# Refining a nanobody against a MerR family regulator

The target is a MerR family transcriptional regulator from Chloroflexota, possibly just one domain of it.

Target sequence: MYLTMQEVAELTGISAYTIRFYEKSGILPRIERSESGIRRFSEADVACLRYIADFKKTGMALEDIAPLIAEISRYGCILNKYEQGEATEQSVIKRYQLLREQQQRLLEQRENLDRMLAEVGRKLERYERHFAAQSALAASGASAKESIER

Starting nanobody, numbered sequentially along the chain: QVQLVESGGGLVQPGGSLRLSCAASGSNFRYSDMGWYRQAPGKQRELVAHIIDQGGAIYADSVKGRFTISRDNAKNTVYLQMNSLKPEDTAVYYCNETSWGGGYLFGGANGAGGSWGQGTQVTVSS

A model of the two together, with the target as the first chain:
């Protein structure tokens, strides 16, 4: 099954302009064309676009996303190329180091998110204690109107 | 595993509307792709609509503009709103669930790695 540019843009939410940019820049593998020259997006092409979008949500620059997309693509994995005699051991080592750097960057972002979640959680606990106190006051017949603001 | 229960099928006149629902259980629905497929007697099962985890959707040409797929992640439910129904829309409609990246846009009528409902009959007749 192949999709048109319009169908891919509707499915992924990525504009046709952006998709063309990804193809031209090489982050997205070259898209097959019909005999009439119309782009034919494969399932693998759509998966690459969805991965690019997800990595962009982490704030990662496209230059850092590109090698990750290459590794996800069955045609761009450097170990596959090495086994086929199309890559050097030096290039394998370089790709590994780059992937380790990206992993470390993502782990640091997770730690930051965990800290932010903890702070939000502490704020929510304070509000939940306030609501529990209001319920206790309502059960005892005391007014709680003035205690909502904080 | 994942269980899918379709509902909302029935008999309707041409030009009428139906809304199909598919309730999913035992799945991580929020991260799943969902789809509606249909099978008329003597025909292969065909894609009607597919919706990804983040809400983007794609439709078969024969239903574009008439059908709308949507999802409610809070209720673990996917919907198919079918308007301007035609006799050609008569089929058993199946709900499908696949994990993200399962590739069932291209897996043929039965989506090899996915989960399927039992189907609901839609009949469009005067």
């Amino acid at each position: 099954m192949y999709l048109t540019m319009q169908e891919v843009a509707e499915l992924t939410g990525i504009s046709a302009y952006t998709i063309r940019f990804y193809e031209k820049s090489g982050i997205l593998p070259r898209i097959e064309r019909s005999e009439s020259g119309i782009r034919r997006f494969s399932e693998a092409d759509v998966a690459c676009l969805r991965y690019i979008a997800d990595f962009k949500k982490t704030g990662m620059a496209l230059e850092d996303i590109a090698p990750l997309i290459a590794e996800i693509s069955r045609y761009g994995c450097i170990l596959n190329k090495y086994e086929q005699g199309e890559a050097t051991e030096q290039s394998v080592i370089k790709r590994y180091q780059l992937l380790r750097e990206q992993q470390q960057r993502l782990l640091e972002q997770r730690e930051n998110l965990d800290r932010m979640l903890a702070e939000v959680g502490r704020k929510l606990e304070r509000y939940e204690r306030h609501f529990a106190a209001q319920s206790a006051l309502a059960a005892s017949g005391a007014s709680a109107k003035e205690s909502i603001e904080r | 595993q994942v269980q899918l229960v379709e509902s909302g099928g029935g008999l309707v006149q041409p030009g009428g509307s139906l809304r199909l629902s598919c309730a999913a259980s035992g799945s991580n629905f929020r991260y799943s792709d969902m789809g509606w497929y249909r099978q008329a007697p003597g025909k292969q099962r065909e894609l009607v609509a597919h919706i990804i985890d983040q809400g983007g959707a794609i439709y078969a040409d024969s239903v574009k503009g008439r059908f709308t797929i949507s999802r409610d992640n809070a209720k673990n439910t996917v919907y198919l709103q079918m308007n301007s129904l035609k006799p050609e829309d008569t089929a058993v409609y199946y709900c499908n669930e696949t994990s993200w990246g399962g590739g069932y846009l291209f897996g043929g009528a039965n989506g090899a790695g996915g989960s399927w409902g039992q189907g609901t009959q839609v009949t469009v007749s005067s």

Every structure here is predicted, and every binding outcome is inferred from those predictions without any measurement.

## 1. G103->E

The change G103->E in the nanobody's CDR3 lowers predicted affinity. The glycine only grazes the target's E43, and the mutant cannot be placed reliably on the target. Repulsion between neighboring glutamates is a plausible cause, as is the loss of glycine's flexibility. The starting design remains the current lead.

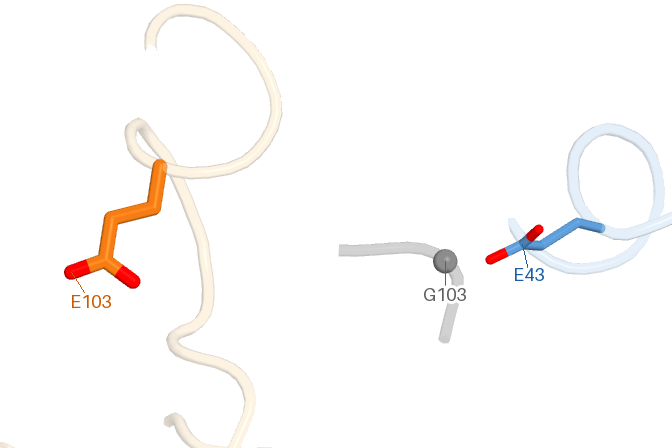
G103->E overlaid on the earlier pose near target E43, with the old side chain gray, the new one orange and target residues blue. Dashes in these pictures mark polar contacts in a single prediction; a bond that most other predictions lack is treated as absent in the text.

## 2. L105->R

With L105->R in CDR3, predicted affinity decreases. The leucine lightly touches target L11 and E43. Arginine could in principle pair with E43, but no dependable binding mode emerges, perhaps because a long, charged side chain fits poorly beside L11. The current lead stands.

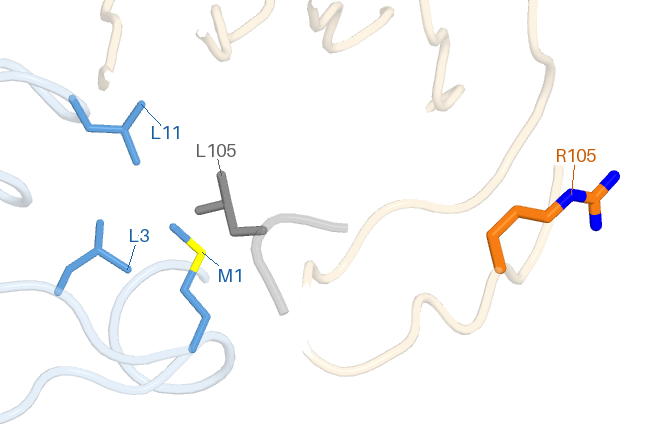
L105->R superimposed on the earlier pose, with target M1, L3 and L11.

## 3. D53->E, G56->T and L105->Y

Combining D53->E and G56->T in CDR2 with L105->Y in CDR3 is expected to hurt, so the current lead is kept. The nanobody's D53 forms a salt bridge with target R50, while G56 skims target E10 and L11 and L105 has only its light contacts. Each replacement is larger and might crowd the interface, but the mutant's placement is uncertain and no single change can be blamed.

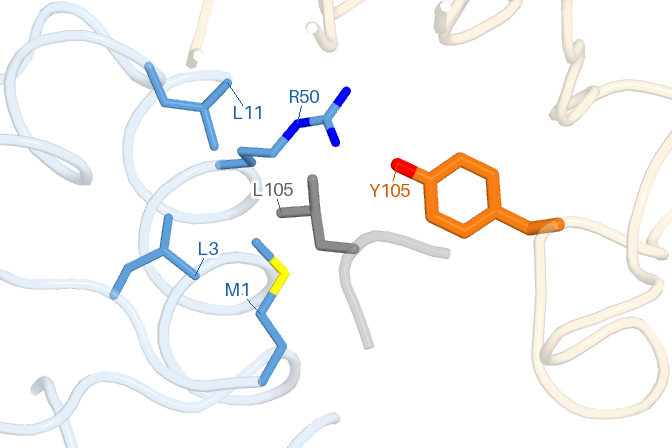
L105->Y overlaid on the earlier pose, with target M1, L3, L11 and R50.

## 4. D53->Y, W100->Y and G107->S

Predicted affinity increases with D53->Y in CDR2 plus W100->Y and G107->S in CDR3. Y53 trades the salt bridge to target R50 for a hydrogen bond to target D54. Y100 rests against target R50 and Y51 as the tryptophan did, and also contacts and hydrogen-bonds to D54. S107 bonds to target E43 through both backbone and side chain, where glycine had no stable contact.

Nearby, the nanobody's F106 gains a backbone hydrogen bond to E43, while its Q54 loses its bond to target K57. Hydroxyl groups are good partners for carboxylates, which may explain the gain, although the changes share the credit. This mutant becomes the current lead.

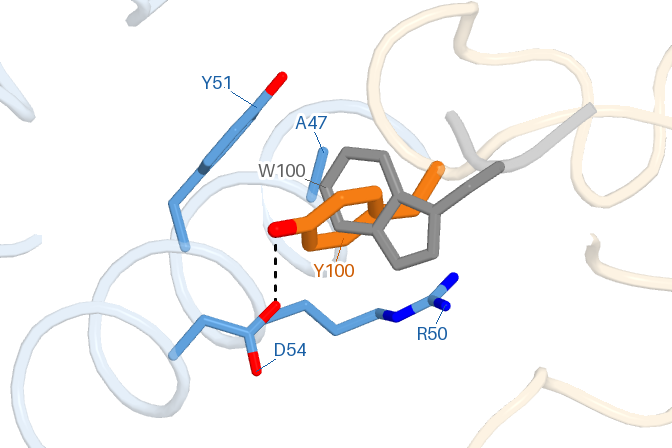
W100->Y beside target A47, R50, Y51 and D54.

## 5. I52->V, G103->P and F106->Q

For I52->V in CDR2 with G103->P and F106->Q in CDR3, predicted affinity is much lower. In the current lead, I52 lies against target L11 and R50, G103 brushes E43, and F106 covers M1, L3 and E43. The mutant has no trustworthy pose and is dropped. Valine and glutamine offer less hydrophobic surface and proline restricts the loop, so any of them could contribute.

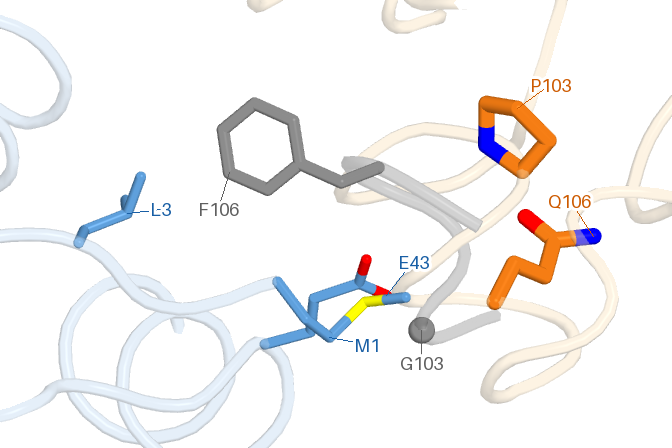
F106->Q and G103->P laid over the earlier pose, with target M1, L3 and E43.

## 6. T98->S

T98->S in CDR3 leaves predicted affinity essentially unchanged. Neither side chain makes lasting contact with the target. Elsewhere, the nanobody's L105 picks up contact with target R50 and its S107 loses the backbone bond to target E43, shifts that may offset each other. The current lead keeps T98.

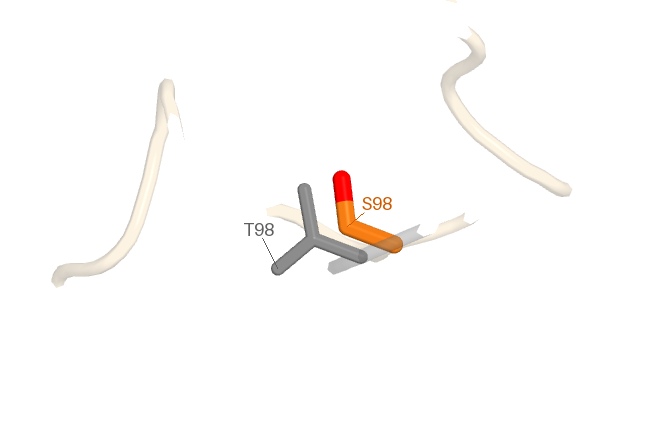
T98->S, with no target residue close enough to draw.

## 7. G56->N

Predicted affinity holds about steady with G56->N in CDR2. Where glycine barely reaches the target, asparagine hydrogen-bonds to the backbone of E10 and L11 and leans on L11. These contacts bring no evident benefit, possibly because they only repay the cost of removing water from the amide. The change is not carried forward.

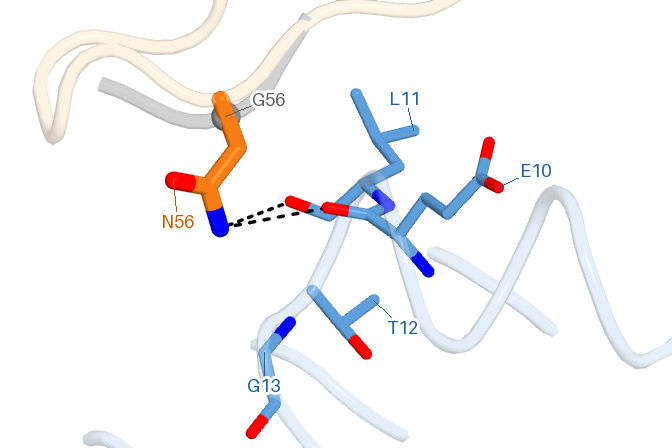
G56->N next to target E10, L11, T12 and G13.

## 8. I58->V and G101->M

Pairing I58->V in CDR2 with G101->M in CDR3 is expected to help. The smaller valine preserves the contact with target L11. M101 turns glycine's faint touch on target Y51 into side-chain packing and a backbone hydrogen bond. The nanobody's Q54 also gains a hydrogen bond to target R50, and its Y100 reaches target A47.

Methionine's flexible, nonpolar chain suits an aromatic face, making it an appealing explanation, but neither change is tested alone. Both enter the current lead.

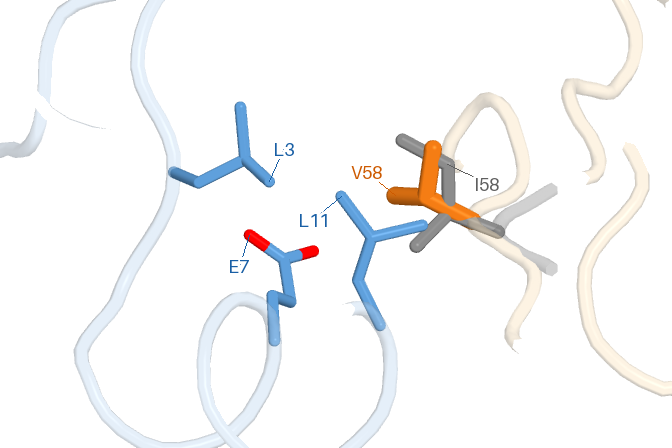
I58->V beside target L3, E7 and L11.

## 9. Y53->D, A57->T and V58->F

Predicted affinity decreases sharply when CDR2 receives Y53->D, A57->T and V58->F. D53 restores the salt bridge with target R50 at the expense of the hydrogen bond to target D54. T57, like alanine, makes only glancing contact. F58 sits against target M1, L3 and E7 instead of L11, and the recently gained contacts of the nanobody's Q54 and Y100 disappear.

The bulky ring may shift the nanobody, or the tyrosine may be missed; this mutant cannot distinguish the two. The current lead stays.

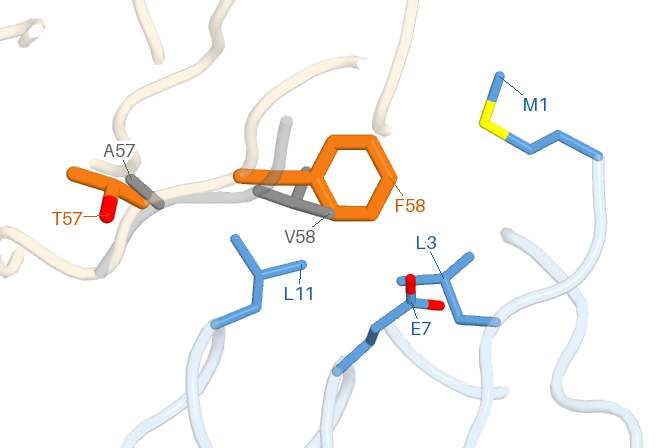
V58->F and A57->T near target M1, L3, E7 and L11.

## 10. G56->T

On its own, G56->T in CDR2 is expected to hurt considerably. The glycine lies just beside target E10 and L11, and with threonine the complex is no longer reliably predicted. Since asparagine was tolerated in an earlier lead, size alone is an unlikely cause. Threonine branches close to the backbone and may resist a loop shape that glycine and asparagine readily adopt. The current lead retains glycine.

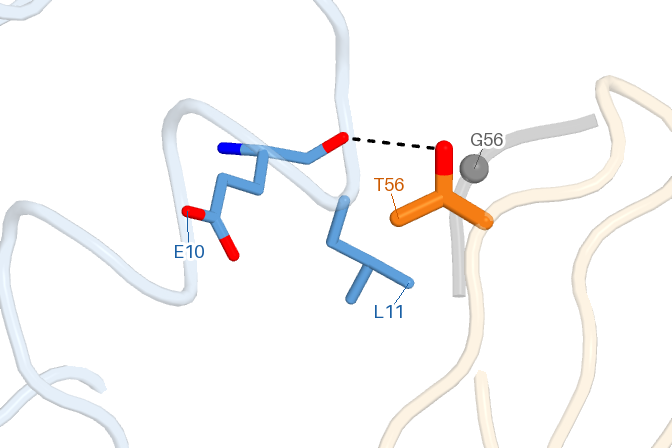
G56->T beside target E10 and L11.

## 11. Y53->L

Y53->L in CDR2 gives a much lower predicted affinity and is discarded. Leucine cannot reproduce tyrosine's hydrogen bond to target D54, and no convincing pose is found. This single change shows that position 53 matters in the current lead, probably because a purely nonpolar side chain is a poor match for the target's charged R50, D54 and K57.

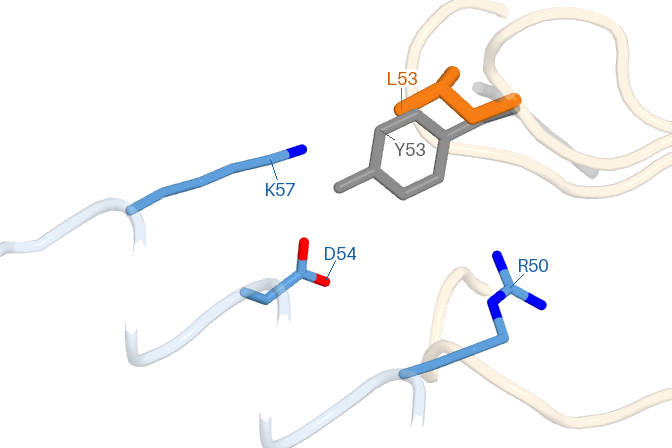
Y53->L overlaid on the earlier pose, with target R50, D54 and K57.

## 12. I52->L, Y53->L and Y104->L

A large decrease in predicted affinity follows I52->L and Y53->L in CDR2 with Y104->L in CDR3. These alter the side chain resting on target L11 and R50, remove the hydrogen-bond donor to D54, and replace a residue that hardly touches E43. The binding mode is again unresolved. Y53->L alone could account for this, so little is learned about the other changes. The current lead is unaltered.

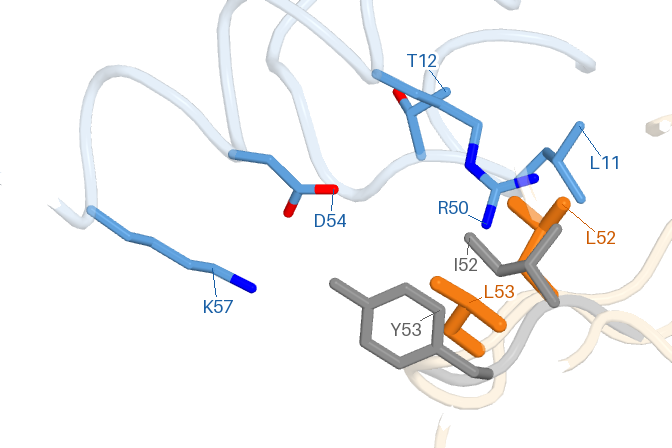
I52->L and Y53->L superimposed on the earlier pose, with target L11, T12, R50, D54 and K57.

## 13. I52->T and Q54->E

With I52->T and Q54->E in CDR2, predicted affinity is far lower. T52 still contacts target L11 and R50, but with less nonpolar surface. The nanobody's E54 replaces a hydrogen bond to R50 with salt bridges to target R50 and K57, yet it also approaches the negative charge of target D54. That repulsion, poorer packing at position 52, or both may outweigh the new ion pairs. Neither change is kept.

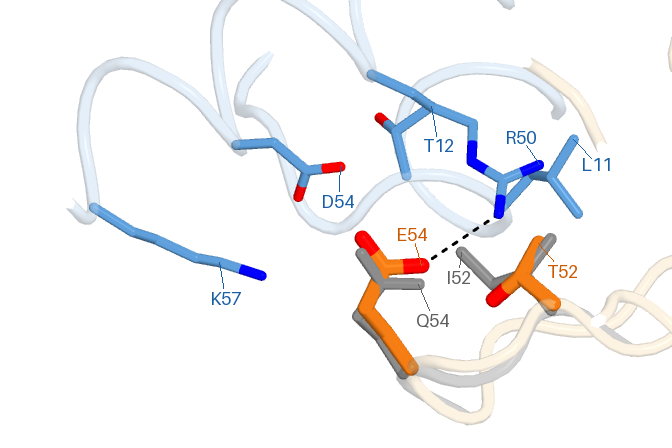
Q54->E and I52->T among target L11, T12, R50, D54 and K57.

## 14. Y53->Q and G103->S

Y53->Q in CDR2 together with G103->S in CDR3 strongly reduces predicted affinity. In the current lead, Y53 bonds to target D54 and G103 passes lightly over target E43, A44 and A47. The mutant yields no reliable arrangement and is set aside. Glutamine can donate hydrogen bonds but lacks tyrosine's reach and rigidity, while serine may disturb a turn that favors glycine.

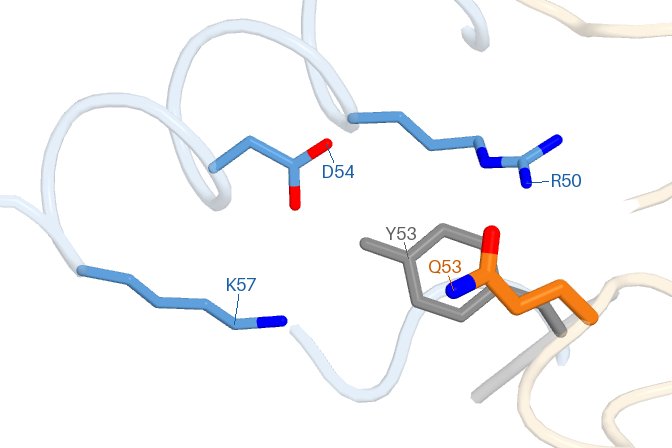
Y53->Q with target R50, D54 and K57.

## 15. L105->T

After L105->T in CDR3, predicted affinity is higher. By this stage the leucine contacts target L11, E43 and V46 and makes a backbone hydrogen bond to E43. Threonine only brushes E43, while the nanobody's S107 gains contact with target M1. These contacts do not readily explain the result, though a smaller side chain may let the loop settle more comfortably. The mutant becomes the current lead.

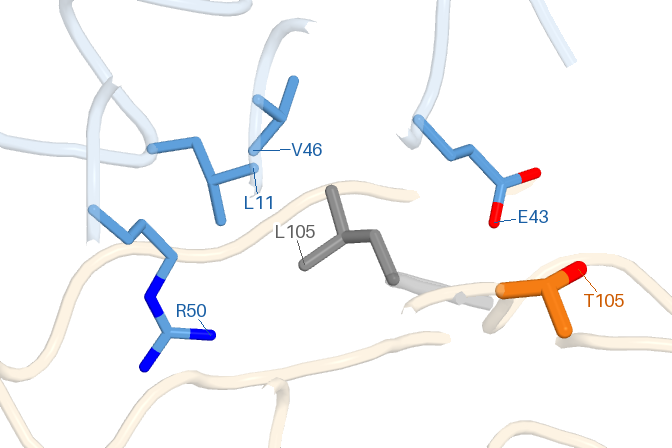
L105->T near target L11, E43, V46 and R50.

## The resulting design

The best design is mutant 15, which carries D53->Y, I58->V, W100->Y, G101->M, L105->T and G107->S. Its predicted affinity is far higher than that of the starting nanobody, and its interface is modelled with confidence.

Final sequence: QVQLVESGGGLVQPGGSLRLSCAASGSNFRYSDMGWYRQAPGKQRELVAHIIYQGGAVYADSVKGRFTISRDNAKNTVYLQMNSLKPEDTAVYYCNETSYMGGYTFSGANGAGGSWGQGTQVTVSS

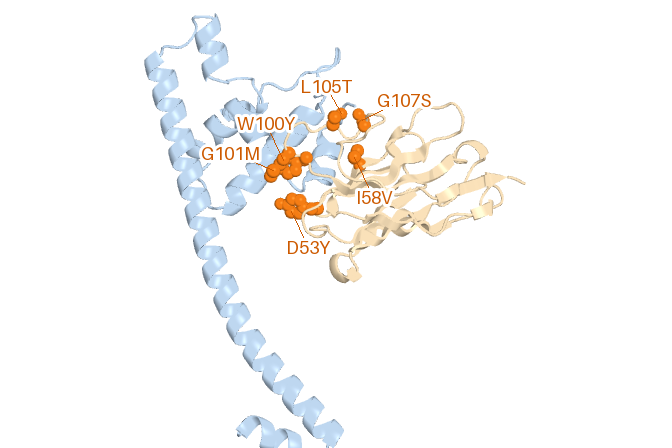
The final complex, with the target pale blue, the nanobody pale orange and side chains that differ from the start shown as orange spheres.

## What this target wants from a binder

The predictions favor hydrogen-bond donors facing the target's helical acids. The nanobody's Y53 and Y100 engage target D54, with Y53 also bonding to K57. Its S107 and the backbone of F106 engage target E43. Salt bridges persist from the nanobody's D33 in CDR1 to target R50, and from framework K64 to target E7, though neither position was varied.

Nonpolar or aromatic side chains carry the packing. The nanobody's I52 and V58 cover target L11, its framework L47 and CDR3 F106 meet target M1, and its Y100 and M101 lie against target Y51, which also bonds to the backbone of G102.

On the nanobody, the predictions favor compact threonine at 105 and keeping glycine at 103. They argue against threonine at 56, leucine at 53, glutamate at 103 and arginine at 105. Combined changes also suggest caution with replacing I52 or F106, adding bulk at 58, or placing an acid near target D54. Extra contacts, even salt bridges, do not by themselves mean higher predicted affinity.